The target is an RNA 2',3'-cyclic phosphodiesterase from Alphaproteobacteria.

Target sequence: MIRLFTALEIPDEAAEKLARLQQGLEGARWIERGDLHITLRFIGDVAENIASDIDAALAEIPVAPFEVELEGVGEFGGARPNALWAGVRMSEPLRVLQGRHESAMRRVGLKPETRKFHPHVTVARLGRAAPEDVGRYIAANNLFAAPRFTVGRFTLFSARGGTGGGPYVAERRYPEDEWPENLRDGDG

Starting minibinder sequence: NELEALKEMLRAAKARNSALVDRYYEAEDSGSGNPEEKERIWEALEQVGEIIIDLEYLIKMAEEEEQ

Computed backbone of the complex, before any changes:
């Protein structure tokens, strides 16, 4: 079994702006810079043969460059906050790309996602931060913005603990011309 | 009705969020939780957080349509 999701990677300039946001909240567990991302489709645990089918389906998704804009901050969890995030402005190209990911996963036979797509970058895990402090933090930082950046690829990540220096491993980028050997569709 | 069903789903999602937070910190405080289990709990927390936002929006829209 391999635990998968697809995402957009955060380029260095935007990651620098996000790093400035990662302060000033007691009890926050700030996400490591290398783990910052914009999730397109959570996949979860799959068998390796299903992972090969997923790779093939993702490779068929057309990718044209588009701009991404980070704006604002928010939280998940409400009265028990669990995460702090930077917002991602919805755009037609982003909506279409995420929809193509959803369609591709359905064609592979994965359970349909029924949640509305809410693009964001998680910047902290919470749980010990007081809800009042989280509320004040958000009010103080709600005008957060970073320069727009162009994306021209998306990435298939795995949650392989202790592998490659982090909890998330970039298994393949699309477009890209090579699949990692441990996820290759086999020699047949 | 639809609005009441959405409100019940929201209450359930908030309860699940609290239960997951409790479960995470019980494992962390005991020192016995493994990193993979903790990571799965955080993945579930993020998903339930998105569900809460979606339900709050749908409830807002449904209340406006009933006016």
């Amino acid at each position: 079994m391999i635990r998968l999701f697809t995402a957009l990677e955060i380029p260095d300039e935007a990651a620098e702006k996000l790093a400035r946001l990662q302060q000033g909240l007691e009890g926050a567990r700030w996400i490591e810079r290398g783990d910052l991302h914009i999730t397109l489709r959570f996949i979860g645990d799959v068998a390796e043969n299903i992972a090969s089918d997923i790779d093939a389906a993702l490779a068929e998704i057309p990718v044209a460059p588009f701009e991404v804009e980070l704006e604002g901050v928010g939280e998940f969890g409400g009265a028990r906050p669990n995460a702090l995030w930077a917002g991602v402005r919805m755009s037609e190209p982003l909506r279409v790309l995420q929809g193509r990911h959803e369609s591709a996963m359905r064609r592979v036979g994965l359970k349909p996602e029924t949640r509305k797509f809410h693009p964001h970058v998680t910047v902290a895990r919470l749980g010990r931060a007081a809800p009042e402090d989280v509320g004040r933090y958000i009010a103080a930082n709600n005008l957060f913005a970073a320069p727009r950046f162009t994306v021209g690829r998306f990435t298939l990540f795995s949650a392989r603990g202790g592998t490659g220096g982090g909890p998330y491993v970039a298994e393949r980028r699309y477009p890209e011309d090579e699949w990692p050997e441990n996820l290759r569709d086999g020699d047949g | 009705n639809e609005l009441e069903a959405l409100k019940e789903m929201l209450r359930a999602a908030k309860a699940r969020n609290s239960a997951l937070v409790d479960r995470y910190y019980e494992a962390e405080d005991s020192g016995s939780g493994n990193p993979e289990e903790k990571e799965r709990i955080w993945e579930a927390l993020e998903q339930v957080g998105e569900i809460i936002i979606d339900l709050e929006y749908l409830i807002k829209m449904a209340e406006e349509e009933e006016q």

Every structure and binding verdict here comes from a computed prediction of the interface, not from measurement.

The first mutant changes valine 21 to glutamine in the binder's first helix, where the valine rests against the target's Arg80. This swap likely disfavors complex formation strongly, and the starting design remains the template. No reliable placement of the mutant emerges. A small nonpolar side chain presumably suits this spot better than a longer, polar one.

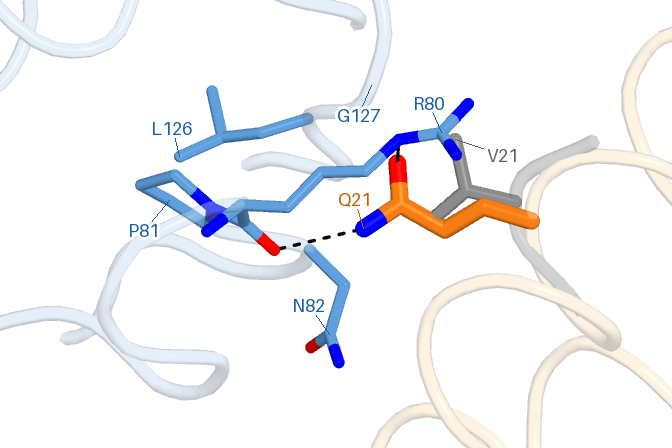
Valine 21 to glutamine near the target's Arg80 and Gly127, with the old side chain gray, the new one orange and target residues blue. Dashes in these pictures mark polar contacts in a single prediction; the description keeps to bonds found in a majority of the models.

The next mutant changes tyrosine 25 to asparagine and aspartate 29 to threonine. The tyrosine lies against the target's Gly127 and Arg128, and the aspartate forms a salt bridge with Arg128. Predicted affinity falls far below the template's, so neither swap is kept. The binding geometry is too uncertain to read. Threonine cannot supply a salt bridge, but the two effects cannot be separated here.

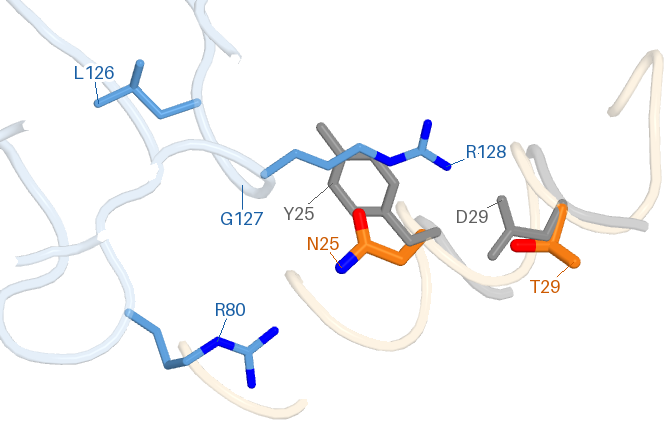
Tyrosine 25 to asparagine and aspartate 29 to threonine, overlaid on the earlier pose beside the target's Gly127 and Arg128.

In the second helix, we change glutamine 47 to methionine and isoleucine 53 to tyrosine. The glutamine touches the target's Arg115, and the isoleucine its Phe76 and His118. Together, the swaps appear to favor binding in the model, and this mutant becomes the template. Met47 adds the target's Phe42 to its contacts, while Tyr53 adds Trp85. A broad ring plausibly covers the target's aromatic patch better than isoleucine does, though either swap could account for the gain.

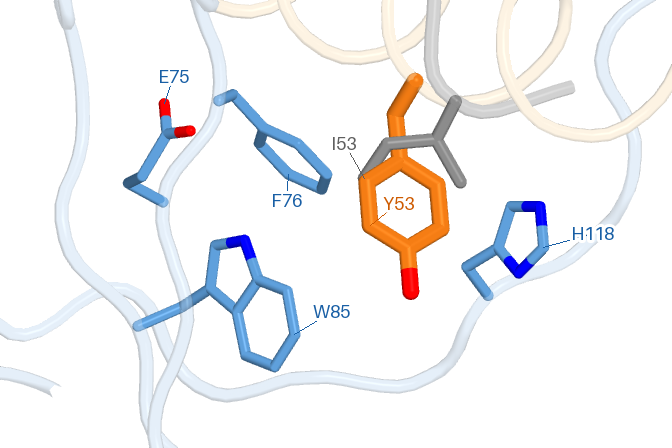
Isoleucine 53 to tyrosine beside the target's Phe76, Trp85 and His118.

Now we change glutamate 43 to aspartate and return methionine 47 to glutamine. The glutamate pairs with the target's Arg3, and the methionine leans on its Phe42 and Arg115. The combination is predicted to favor complex formation, and both swaps enter the template. Asp43 keeps the salt bridge and also touches the target's Phe42, while Gln47 retains the methionine's partners. The shorter acid may fit more snugly, and methionine seems dispensable.

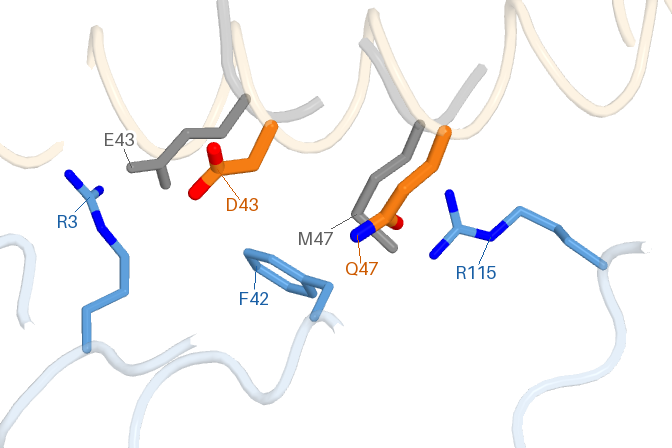
Glutamate 43 to aspartate and methionine 47 to glutamine, with the target's Arg3, Phe42 and Arg115.

Consider glycine 49 to alanine, at a second-helix position that only grazes the target's Phe76, Gly77 and Asn82. Modelled affinity drops sharply, and the template stands. Ala49 presses on Phe76, but the binder loses backbone hydrogen bonds from Ser18 to the target's Arg80 and from Leu45 to its Asn82. Binder Ile52 also leaves the target's Gly77. Alanine normally suits a helix, but here even a methyl group seems to prevent close approach.

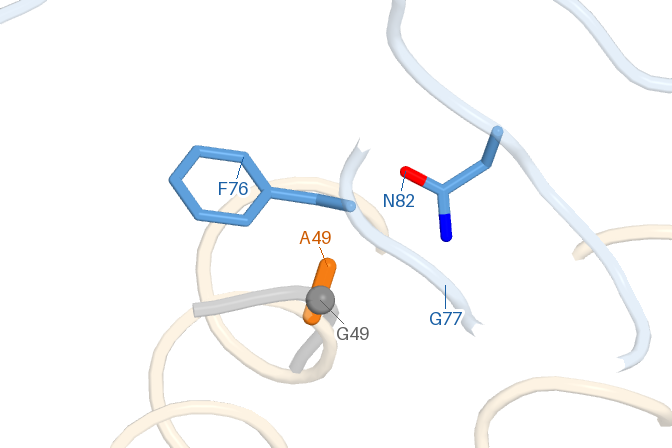
Glycine 49 to alanine beside the target's Phe76, Gly77 and Asn82.

Another mutant changes asparagine 17 to isoleucine and aspartate 54 to asparagine. Asn17 hydrogen bonds to the target's Asn82 and Arg80 backbone, and Asp54 to its His118 and Lys116 backbone. As a pair, the swaps appear to weaken predicted binding and are dropped. Ile17 merely rests on the target's Gly77, and Asn54 hardly reaches Lys116. Losing hydrogen bonds at both sites probably outweighs the new ones from binder Tyr25 to the target's backbone.

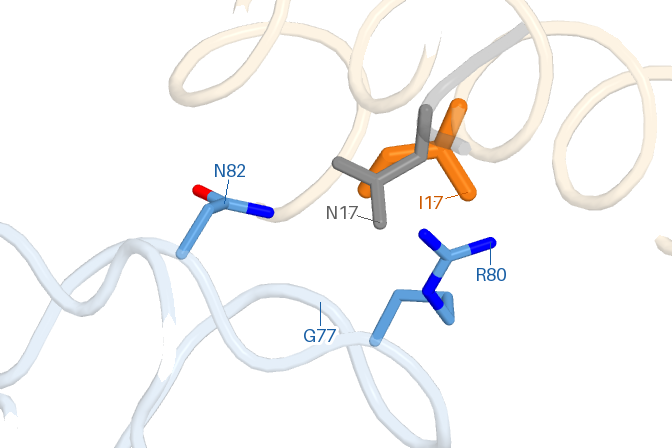
Asparagine 17 to isoleucine near the target's Gly77, Arg80 and Asn82.

Next come glycine 49 to tyrosine and glutamate 50 to isoleucine. The glycine sits close to the target's Phe76, while the glutamate touches that ring and forms a salt bridge with the target's Arg115. These swaps likely disfavor complex formation severely, and the template is unchanged. The model finds no dependable pose. Given the alanine result, crowding at position 49 is a reasonable suspect, although removing the acid may contribute.

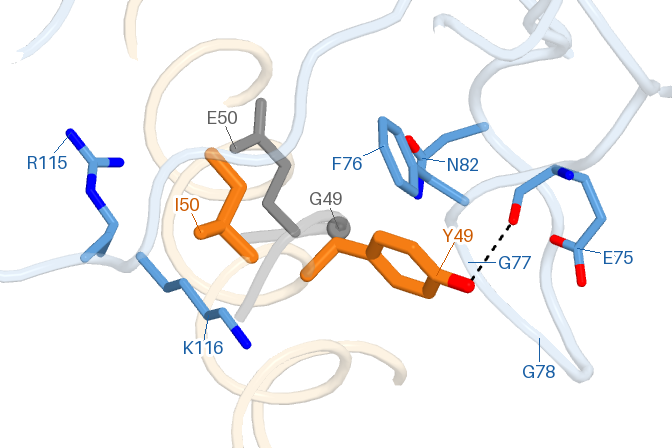
Glycine 49 to tyrosine and glutamate 50 to isoleucine, with the target's Phe76, Gly77, Asn82 and Arg115.

We then change proline 35 to aspartate and isoleucine 52 to serine, both in the second helix. The proline brushes the target's Gly162, and the isoleucine covers its Gly77. Computed affinity is lower than the template's, so both are discarded. Asp35 meets the target's Thr163, but Ser52 makes no lasting contact. Serine may be too small to reach Gly77, though replacing the proline could also matter.

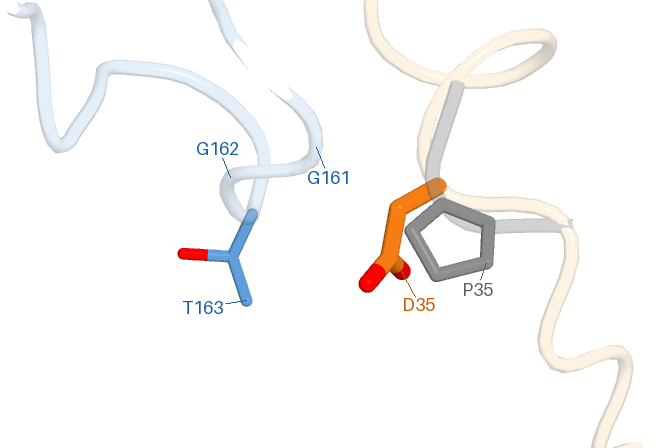
Proline 35 to aspartate near the target's Gly161, Gly162 and Thr163.

Tyrosine 25 to asparagine now returns alone, again replacing the ring that lies on the target's Gly127 and Arg128. By itself, it appears to favor binding in the model and joins the template. Asn25 keeps both contacts and adds a hydrogen bond to the Gly127 backbone, which may explain the gain despite two contacts lost elsewhere. This points suspicion at Thr29 in the earlier double mutant, although the template has changed since then.

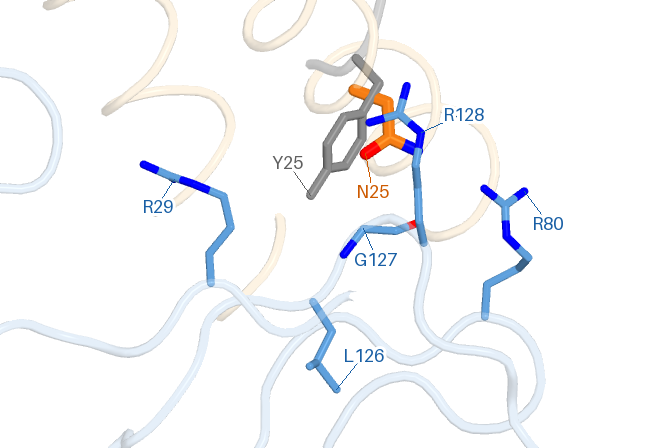
Tyrosine 25 to asparagine beside the target's Gly127 and Arg128.

The following mutant changes lysine 14 to glutamate and isoleucine 51 to aspartate. The lysine, in the first helix, has no consistent partner, while the isoleucine touches the target's Arg115. The pair is expected to favor complex formation, and both swaps are carried forward. Glu14 skims the target's Ala79, and Asp51 takes over the Arg115 salt bridge from binder Glu50. Binder Gln47 gains a backbone hydrogen bond to that arginine too. Both swaps make the binder more negative, which plausibly suits this arginine-rich surface.

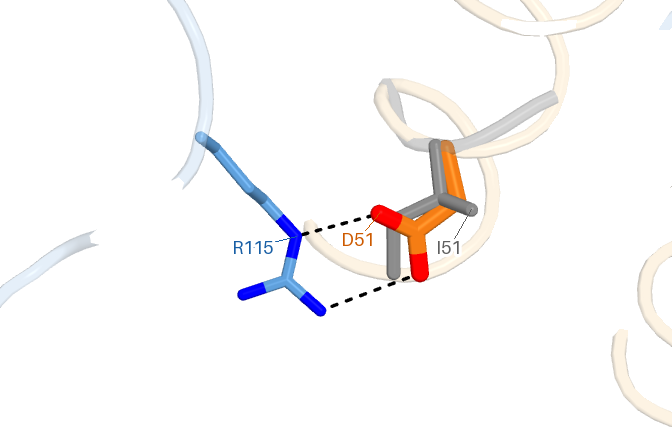
Isoleucine 51 to aspartate beside the target's Arg115.

Now take glutamate 14 to tyrosine with tyrosine 24 to valine. The glutamate is just within reach of the target's Ala79, and the tyrosine hydrogen bonds to its Arg125. Predicted affinity stays about level, and the template is retained. Tyr14 lies against the target's Gly78 and Ala79, while Val24 has no regular partner. The added packing may offset the lost hydrogen bond, or both positions may matter little.

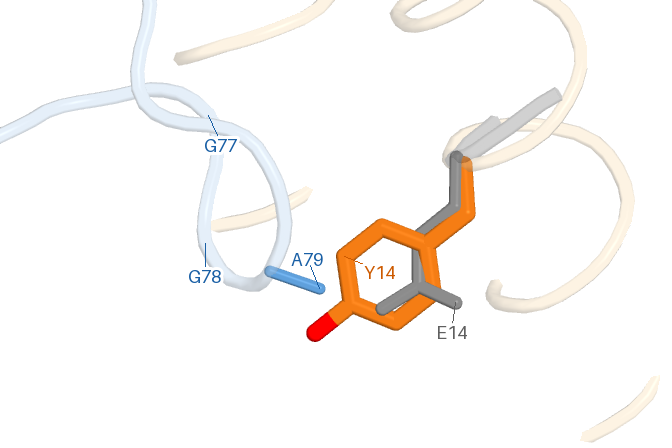
Glutamate 14 to tyrosine near the target's Gly77, Gly78 and Ala79.

We next change asparagine 17 to histidine and aspartate 22 to tryptophan. Asn17 now hydrogen bonds to the target's Asn82 and the backbone of Gly77 and Arg80, while Asp22 pairs with Arg80's charge. Together, the swaps appear to weaken modelled binding greatly, and neither is kept. The binder shifts, both new side chains lack stable contacts, and its Ser18 and Val21 lose the target's Arg80. Replacing two polar anchors with rings probably releases this loop.

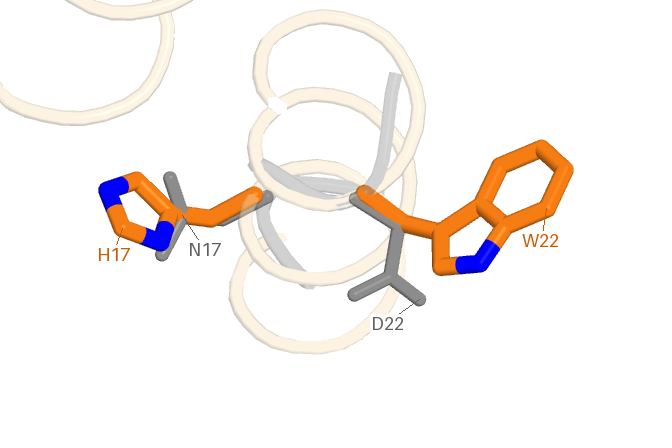
Asparagine 17 to histidine and aspartate 22 to tryptophan, with the old binder overlaid on the new pose and no target residue near enough to draw.

Another pairing is asparagine 17 to tyrosine with arginine 40 to histidine. The asparagine bonds to the target's Gly77, Arg80 and Asn82, and the arginine forms a salt bridge with its Asp45. This likely disfavors complex formation heavily, so the template stays. Tyr17 still touches all three partners, and His40 hydrogen bonds to Asp45, but binder Val21 and Asn25 lose the target's Gly127. The bulky ring may displace the first helix, and giving up the salt bridge may add to the cost.

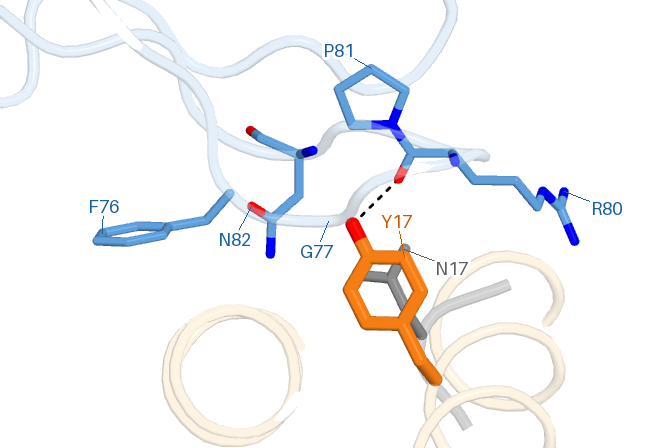
Asparagine 17 to tyrosine among the target's Gly77, Arg80 and Asn82.

Consider valine 21 to glutamate with aspartate 29 to glutamine. The valine nestles against the target's Arg80 and Gly127, and the aspartate pairs with its Arg128. Computed affinity is far lower, and the swaps are set aside. Glu21 gains a salt bridge to Arg80, but Gln29 loses its partner, and binder Asn17, Ser18 and Asn25 each lose a hydrogen bond. As with glutamine, a long polar side chain may fit poorly at position 21, and the missing charge at 29 may compound this.

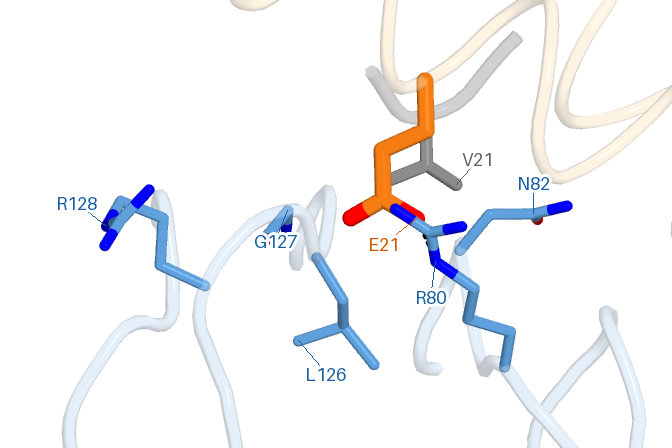
Valine 21 to glutamate near the target's Arg80 and Gly127.

We also change tyrosine 24 to leucine and isoleucine 52 to leucine. The tyrosine hydrogen bonds to the target's Arg125, and the isoleucine sits on its Gly77. Jointly, the swaps appear to disfavor predicted binding, and the template holds. Leu24 makes no sustained contact, while Leu52 still covers Gly77. Since the Val24 mutant also lacks the Arg125 bond yet holds level, the contacts do not clearly explain this loss.

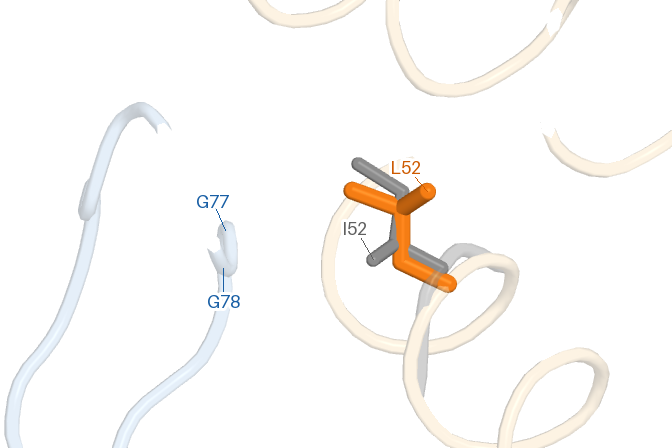
Isoleucine 52 to leucine beside the target's Gly77 and Gly78.

The best design is therefore the template carrying Glu14, Asn25, Asp43, Asp51 and Tyr53. It is predicted to bind far better than the starting design, with a confidently modelled interface.

Final sequence: NELEALKEMLRAAEARNSALVDRYNEAEDSGSGNPEEKERIWDALEQVGEDIYDLEYLIKMAEEEEQ

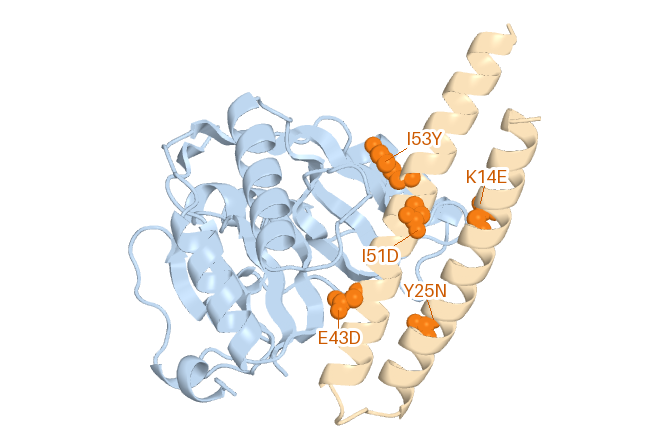
The final complex, with the target pale blue, the binder pale orange and side chains that differ from the start as orange spheres.

For this target, the predictions favor binder acids facing its arginines: Asp22 with Arg80, Glu28 with Arg29, Asp29 with Arg128, Glu39 with Arg3 and Arg125, Asp43 with Arg3, and Asp51 with Arg115. Binder Arg40 supplies the opposite charge for the target's Asp45. Binder Tyr53 covers the aromatic patch of Phe76, Trp85 and His118, while binder Trp42 lies against the target's Asn82 and Arg125. These preferences rest on modelled contacts and, in some cases, paired swaps.

Single swaps give the clearest guidance. On the binder, the predictions favor compact, nonpolar valine at 21, hydrogen-bonding asparagine at 25 and glycine at 49. Paired swaps also suggest keeping Asn17, Ile52 and Asp54. They argue against any added bulk at 49, long polar side chains at 21, hydrophobic or ring-bearing replacements at 17, and removing the charge at 22 or 29.